# Interface edits in a nanobody against the toxin RelE

The target is the addiction module toxin RelE from a candidate-phylum bacterium. Its site combines an exposed strand, the loop before it and neighbouring helices, presenting backbone groups, hydrophobic side chains and acidic residues.

Target sequence: MPLDSSYSIVVDKKFHKYIEKNLPQQLKKVFDRKLGYLSENPSHPSLNTNPYNVSNKTLKYLGVDAVYEFYINRGFRCIFYVIRAKKQIILAFVGNHEDVKRRFG

Starting nanobody sequence: QVQLVESGGGLVQAGGSLRLSCAASGFTLSLYPVHWYRQAPGKEREWVAAISKDGGRTHYADSVKGRFTISRDNAKNTVYLQMNSLKPEDTAVYYCNVFVPGYGIPAGDYWGQGTQVTVSS

Numbering is sequential along each chain, not by an antibody scheme. All structures and binding outcomes are computed predictions, not measurements. Each design edits the incumbent, the best nanobody so far, and is compared with it.

## Phe99Arg and Asp109Phe

This variant is predicted to bind more weakly than the starting nanobody. In CDR3, Phe99 lies against target Ile9, Val11, Leu35, Ser39 and Leu91. Arginine bonds to target backbone but keeps only Ile9 among those hydrophobic partners. Phe109 gives up aspartate's hydrogen bond to the target Val11 backbone, and the pose shifts. The new bonds apparently do not compensate.

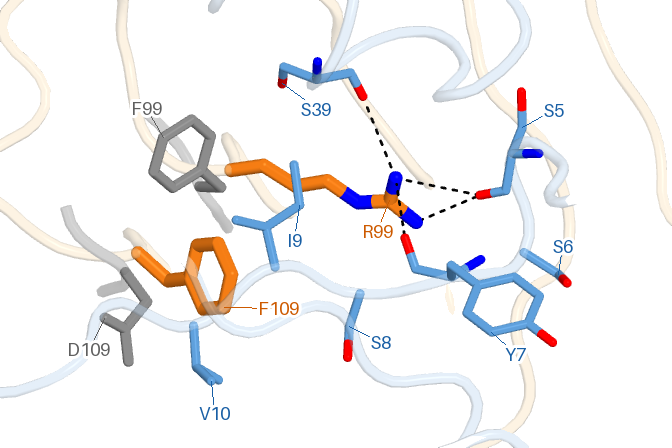
Phe99Arg and Asp109Phe near target Ile9, Val10 and Ser39, with old side chains gray, new ones orange and target residues blue. Only one of the repeated predictions is pictured each time, with dashes for its possible hydrogen bonds; the text goes by what most predictions agree on, which may be fewer bonds.

## His35Phe and Tyr103Gly

The predicted effect of this pair is much weaker binding. No reliable pose emerges. In the incumbent, CDR1's His35 hydrogen-bonds to the target Ser6 backbone, which phenylalanine's ring cannot do. Glycine removes the CDR3 side chain that meets target Asp32. Either loss could matter.

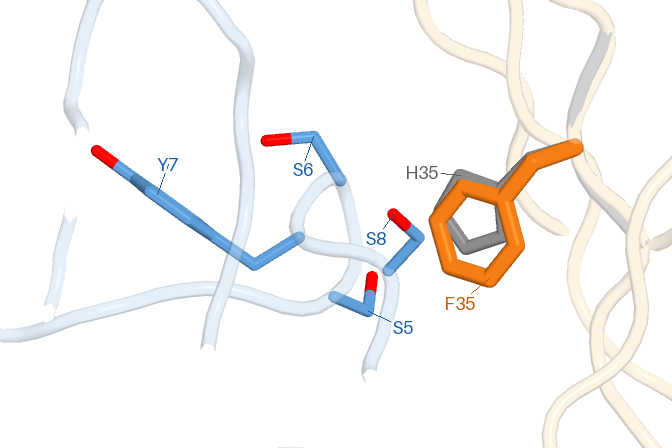
His35Phe, overlaid on the incumbent's pose, beside target Ser6, Tyr7 and Ser8.

## His35Tyr and Tyr103Asp

These edits read as a large loss in predicted binding. Again the model finds no dependable pose. Tyrosine may be too long for His35's place against target Ser6, Tyr7 and Ser8, while Asp103 puts an acid where the incumbent touches target Asp32.

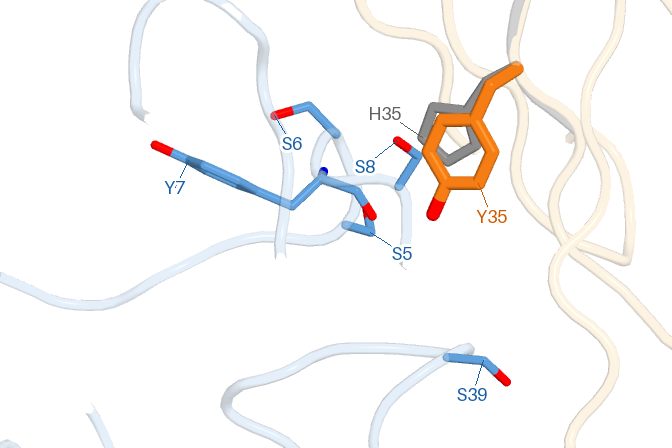
His35Tyr, overlaid on the incumbent's pose, near target Ser6, Tyr7 and Ser39.

## Ala50Thr and Tyr103Asp

Set against the incumbent, this variant is a weaker predicted binder. Asp103 sits near target Asp32, suggesting repulsion in place of tyrosine's hydrogen bond. The pose shifts, and CDR2 position 50 trades target Ser6 for Glu40. The milder loss hints that His35Tyr adds to the damage in the preceding design.

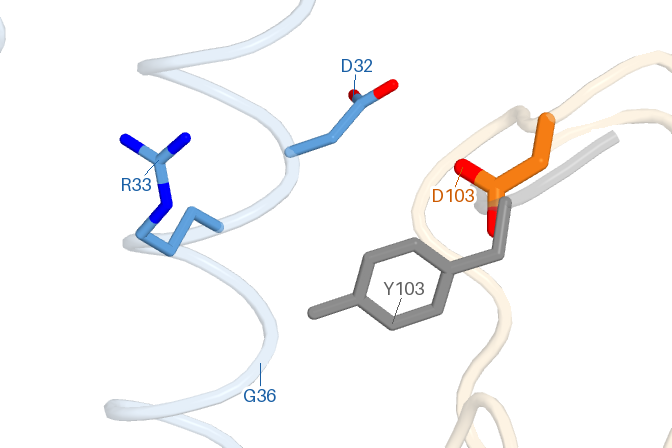
Tyr103Asp beside target Asp32, Arg33 and Gly36.

## Pro33Thr and Asn97His

Binding is expected to weaken with this pair. His97, at the base of CDR3, gains a bond to the target Ile9 backbone and contact with Val10. However, CDR1's Thr33 only grazes target Ser39, where proline rested, and the nanobody's Tyr103 leaves target Asp32. These losses may outweigh the gain.

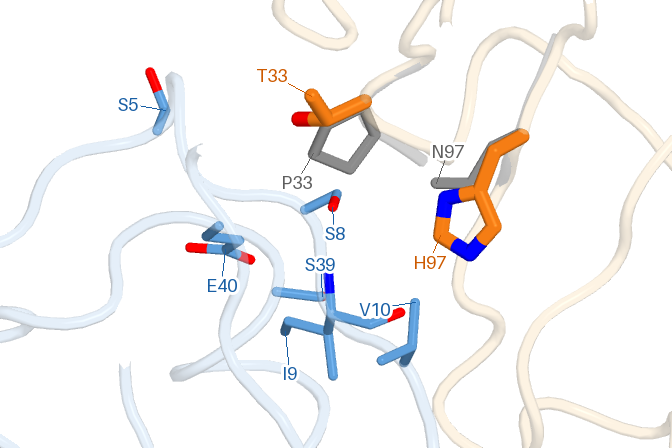
Asn97His and Pro33Thr near target Ile9, Val10 and Ser39.

## Pro33Tyr and Tyr103Gly

This combination is a large setback for modelled binding. No credible pose is found. Tyrosine may crowd proline's place at target Ser39, and glycine again removes the side chain facing target Asp32. Both Gly103 designs fare badly, though neither isolates that edit.

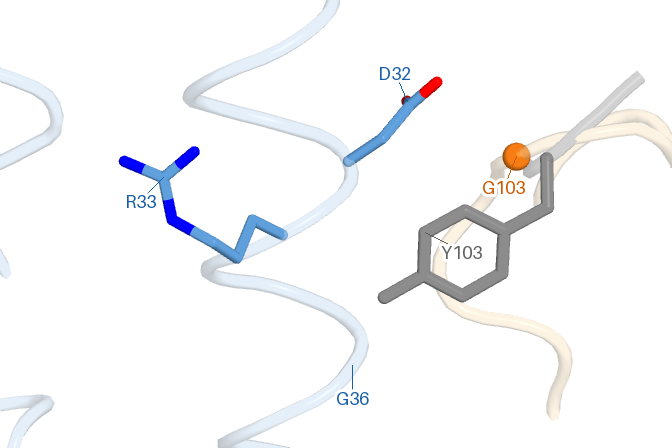
Tyr103Gly, overlaid on the incumbent's pose, near target Asp32 and Arg33.

## Gly102Ser and Asp109Ser

This variant is predicted to bind less well than the incumbent. Ser102 in CDR3 adds a hydrogen bond to target Asp32, which glycine only brushes. Ser109 stays against target Val10 and bonds to the backbone of Ile9 instead of Val11. The contacts do not explain the loss.

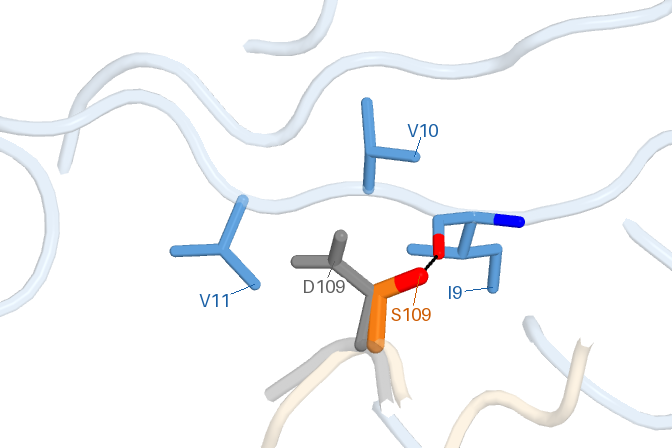
Asp109Ser beside target Ile9, Val10 and Val11.

## Phe99Pro and Gly102Pro

The computed result of these prolines is weaker binding. The nanobody adopts a different pose, with Pro99 retaining only target Ser39 and Pro102 reaching target Phe15, Leu35 and Leu91. A stiffened CDR3 may cover this hydrophobic surface less well than the original loop.

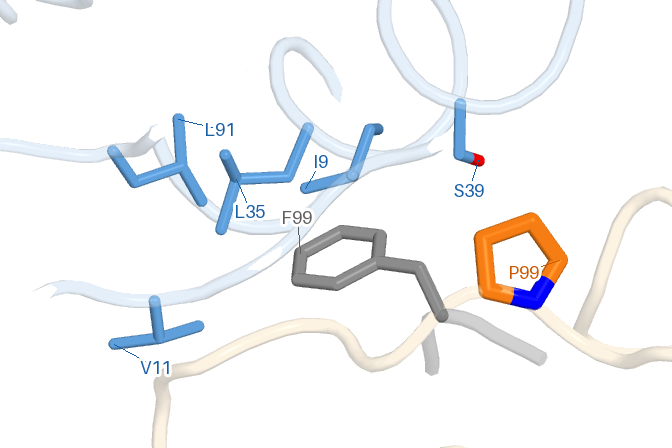
Phe99Pro near target Ile9, Val11, Leu35 and Leu91.

## Gly102Ser and Asp109Thr

These edits amount to a loss in predicted binding. Thr109 bonds to the backbone of both target Ile9 and Val11, but Ser102 scarcely reaches target Asp32, and the nanobody's Tyr103 loses its bond there. Serine at 102 may disturb a turn that suits glycine.

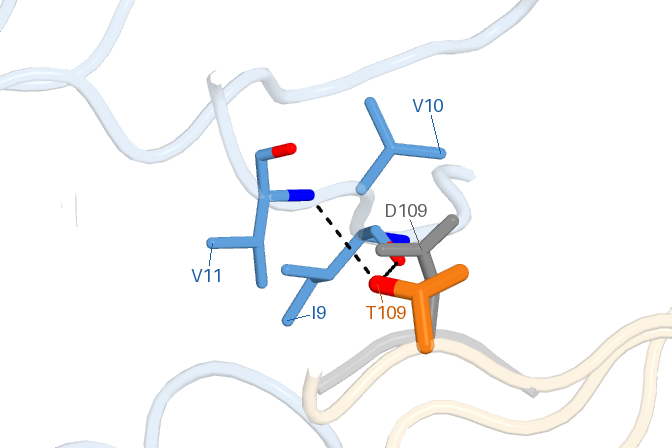
Asp109Thr beside target Ile9, Val10 and Val11.

## Asp54Ser and Ala107Ser

Compared with the incumbent, this variant is a stronger predicted binder. Ser107 in CDR3 keeps alanine's backbone bond to target His16 and adds one through its hydroxyl, a plausible source of the gain, although the nanobody's Phe99 loses target Val11. CDR2 position 54 makes no lasting contact before or after. Both edits enter the new incumbent.

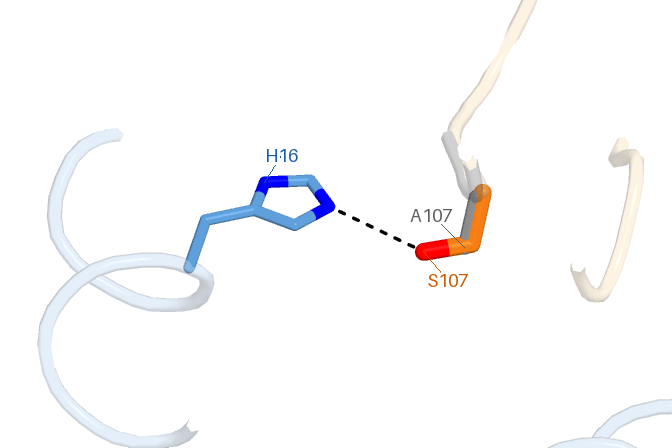
Ala107Ser beside target His16.

## Arg57His and Gly102Ser

The expected effect of this pair is much weaker binding. Both positions stay peripheral, CDR2's 57 by target Ser5 and 102 by target Asp32. Elsewhere, Ser107 loses its side-chain bond to target His16, and framework Tyr37 its bond to the target Lys87 backbone. The damage appears indirect, and its size is not fully explained.

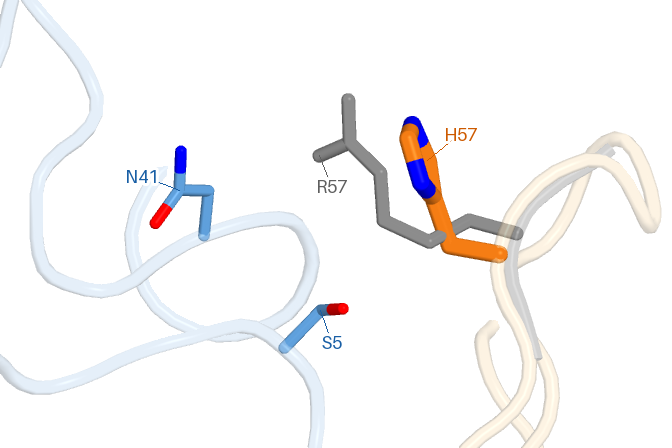
Arg57His near target Ser5 and Asn41.

## Tyr103Arg, Ser107Met and Asp109Ser

Together these edits are a gain for predicted binding. Met107 keeps the backbone bond to target His16 and lays its flexible, nonpolar side chain against Phe15, His16 and Leu35. Ser109 bonds to the target Ile9 backbone instead of Val11. Arg103 holds no persistent contact, giving up tyrosine's hold on target Asp32 and Arg33. Methionine's hydrophobic coverage is a plausible cause but is not isolated. All three edits carry forward.

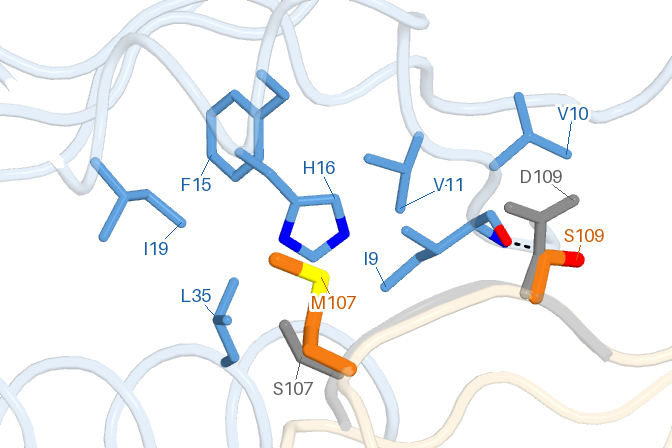
Ser107Met and Asp109Ser near target Ile9, Phe15, His16 and Leu35.

## Lys53Pro, Phe99Met and Gly108Tyr

This variant is modelled as a far weaker binder than the incumbent. In a different pose, CDR2's Pro53 lacks lysine's salt bridge to target Glu40, Met99 keeps only target Ile9, and CDR3's Tyr108 finds no stable partner. Methionine may be a poor substitute for phenylalanine's broad ring.

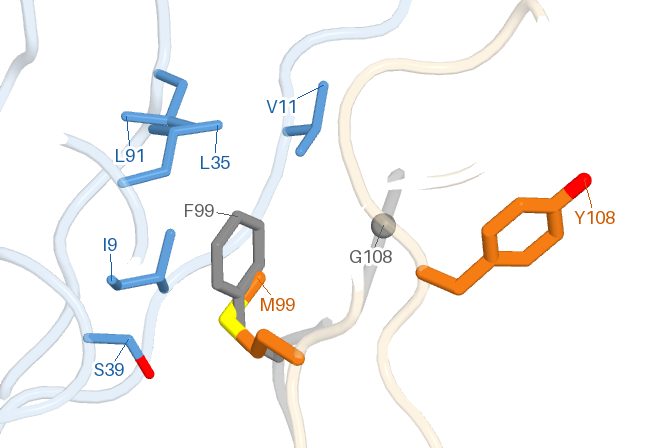
Phe99Met and Gly108Tyr near target Ile9, Val11, Leu35 and Leu91.

## Pro33Ser and Phe99Asn

Binding is predicted to become much weaker with these edits. Ser33 gains contact with target Glu40, but the small, polar Asn99 abandons target Val11, Leu35 and Leu91. The pose shifts, drawing the nanobody's His35 and Tyr37 off target Ser8. Lost hydrophobic coverage is again a reasonable explanation.

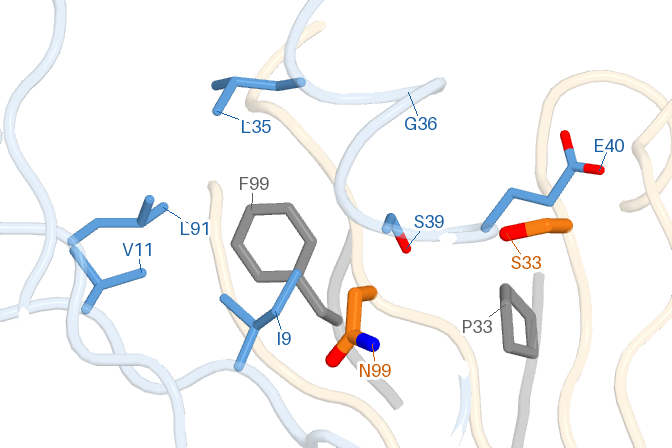
Phe99Asn and Pro33Ser near target Ile9, Leu35, Glu40 and Leu91.

## Arg57His and Pro101Gly

This pair registers as a loss in computed binding. Position 57 remains marginal to target Ser5. In CDR3, glycine forfeits Pro101's contact with target Leu35 and Gly36 and may loosen the loop, though Arg57His could share responsibility.

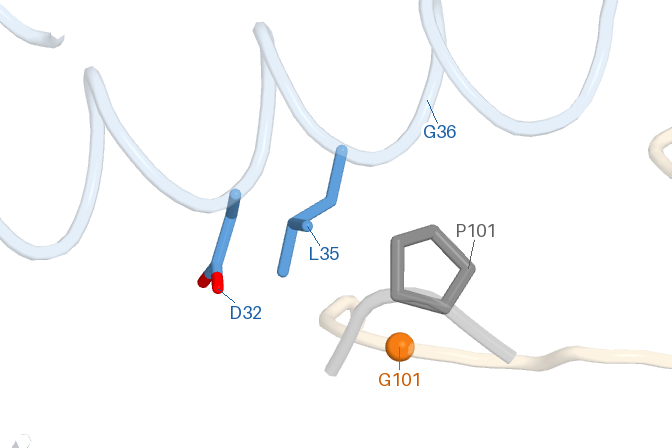
Pro101Gly near target Asp32, Leu35 and Gly36.

## Lys53Arg and Gly102Ile

Relative to the incumbent, this variant is predicted to bind more strongly. Where glycine hardly touches the target, Ile102 rests against Phe31 and Asp32 and bonds to Asp32 through its own backbone. Arg53 loses lysine's salt bridge to target Glu40. The pose shifts, taking the nanobody's His35 from target Tyr7 and Ser8 to Ser5 and the Ser39 backbone. Isoleucine's added nonpolar contact may drive the gain. Both edits are retained.

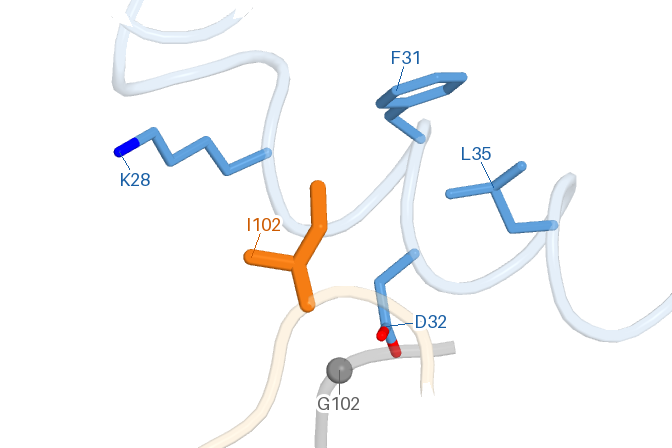
Gly102Ile beside target Phe31, Asp32 and Leu35.

## Ile102Ser and Met107Leu

The modelled effect of these edits is weaker binding. Ser102 loses target Phe31 and merely skims Asp32, while the shorter Leu107 keeps target Val11 and Phe15 but loses His16. The incumbent's salt bridge between Arg103 and target Asp32 also disappears, as does Arg57's packing against target Glu40. Both new side chains seem to fit the helices less fully.

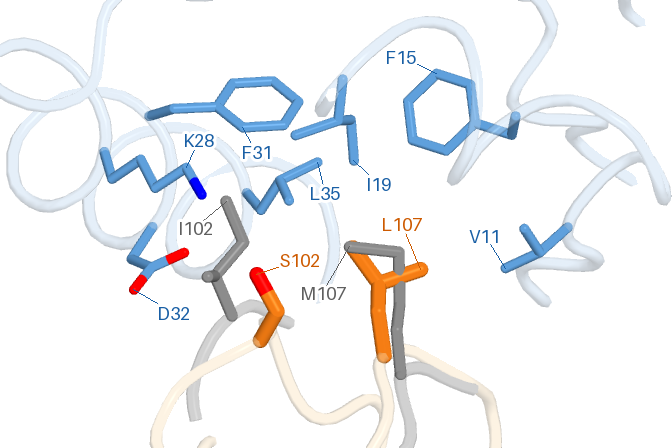
Met107Leu and Ile102Ser near target Val11, Phe15, Phe31 and Asp32.

## Phe99Leu and Ser109Leu

These leucines represent a large loss in predicted binding. The model cannot place the nanobody with confidence. Leu99 offers less surface than phenylalanine, and Leu109 lacks a hydroxyl for the target Ile9 backbone, so either may contribute.

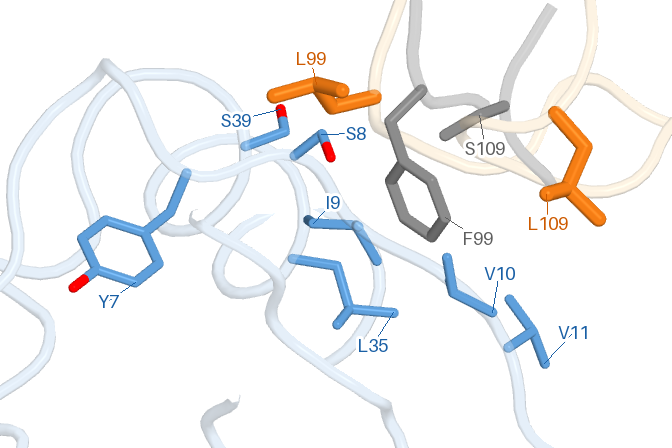
Phe99Leu and Ser109Leu, overlaid on the incumbent's pose, near target Ile9, Val11 and Leu35.

## What the predictions favor

The best design carries Lys53Arg, Asp54Ser, Gly102Ile, Tyr103Arg, Ala107Met (by way of serine) and Asp109Ser. It is predicted to bind far better than the start, with a confidently modelled interface.

Final nanobody sequence: QVQLVESGGGLVQAGGSLRLSCAASGFTLSLYPVHWYRQAPGKEREWVAAISRSGGRTHYADSVKGRFTISRDNAKNTVYLQMNSLKPEDTAVYYCNVFVPIRGIPMGSYWGQGTQVTVSS

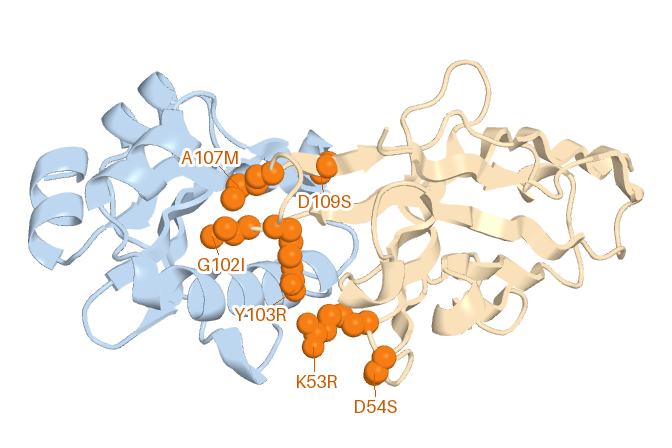
The final complex, with the target pale blue, the nanobody pale orange and side chains that differ from the start as orange spheres.

Because edits always come in groups, individual preferences are inferences. The predictions favor a CDR3 that covers the target's hydrophobic surface: an aromatic Phe99 over Ile9, Val11 and Leu91, a compact Pro101 against Leu35, a branched Ile102 against Phe31, and a long Met107 across Val11, Phe15 and His16.

Around this core, they favor polar partners. A small hydrogen-bonding residue at 109 meets the target's strand backbone, while His35 and framework Trp47 bond to the backbone of target Ser39 and Ser5, respectively. In the final pose, Arg103 and Arg57 form salt bridges with target Asp32 and Glu40, and Pro33 and His59 also engage Glu40.

The changes to avoid are those that recur in weaker predicted binders: replacing Phe99, Pro33 or Arg57, placing larger rings at 35, using serine at 102, and putting glycine or aspartate at 103. Extra hydrogen bonds alone do not reliably improve predicted binding to this target.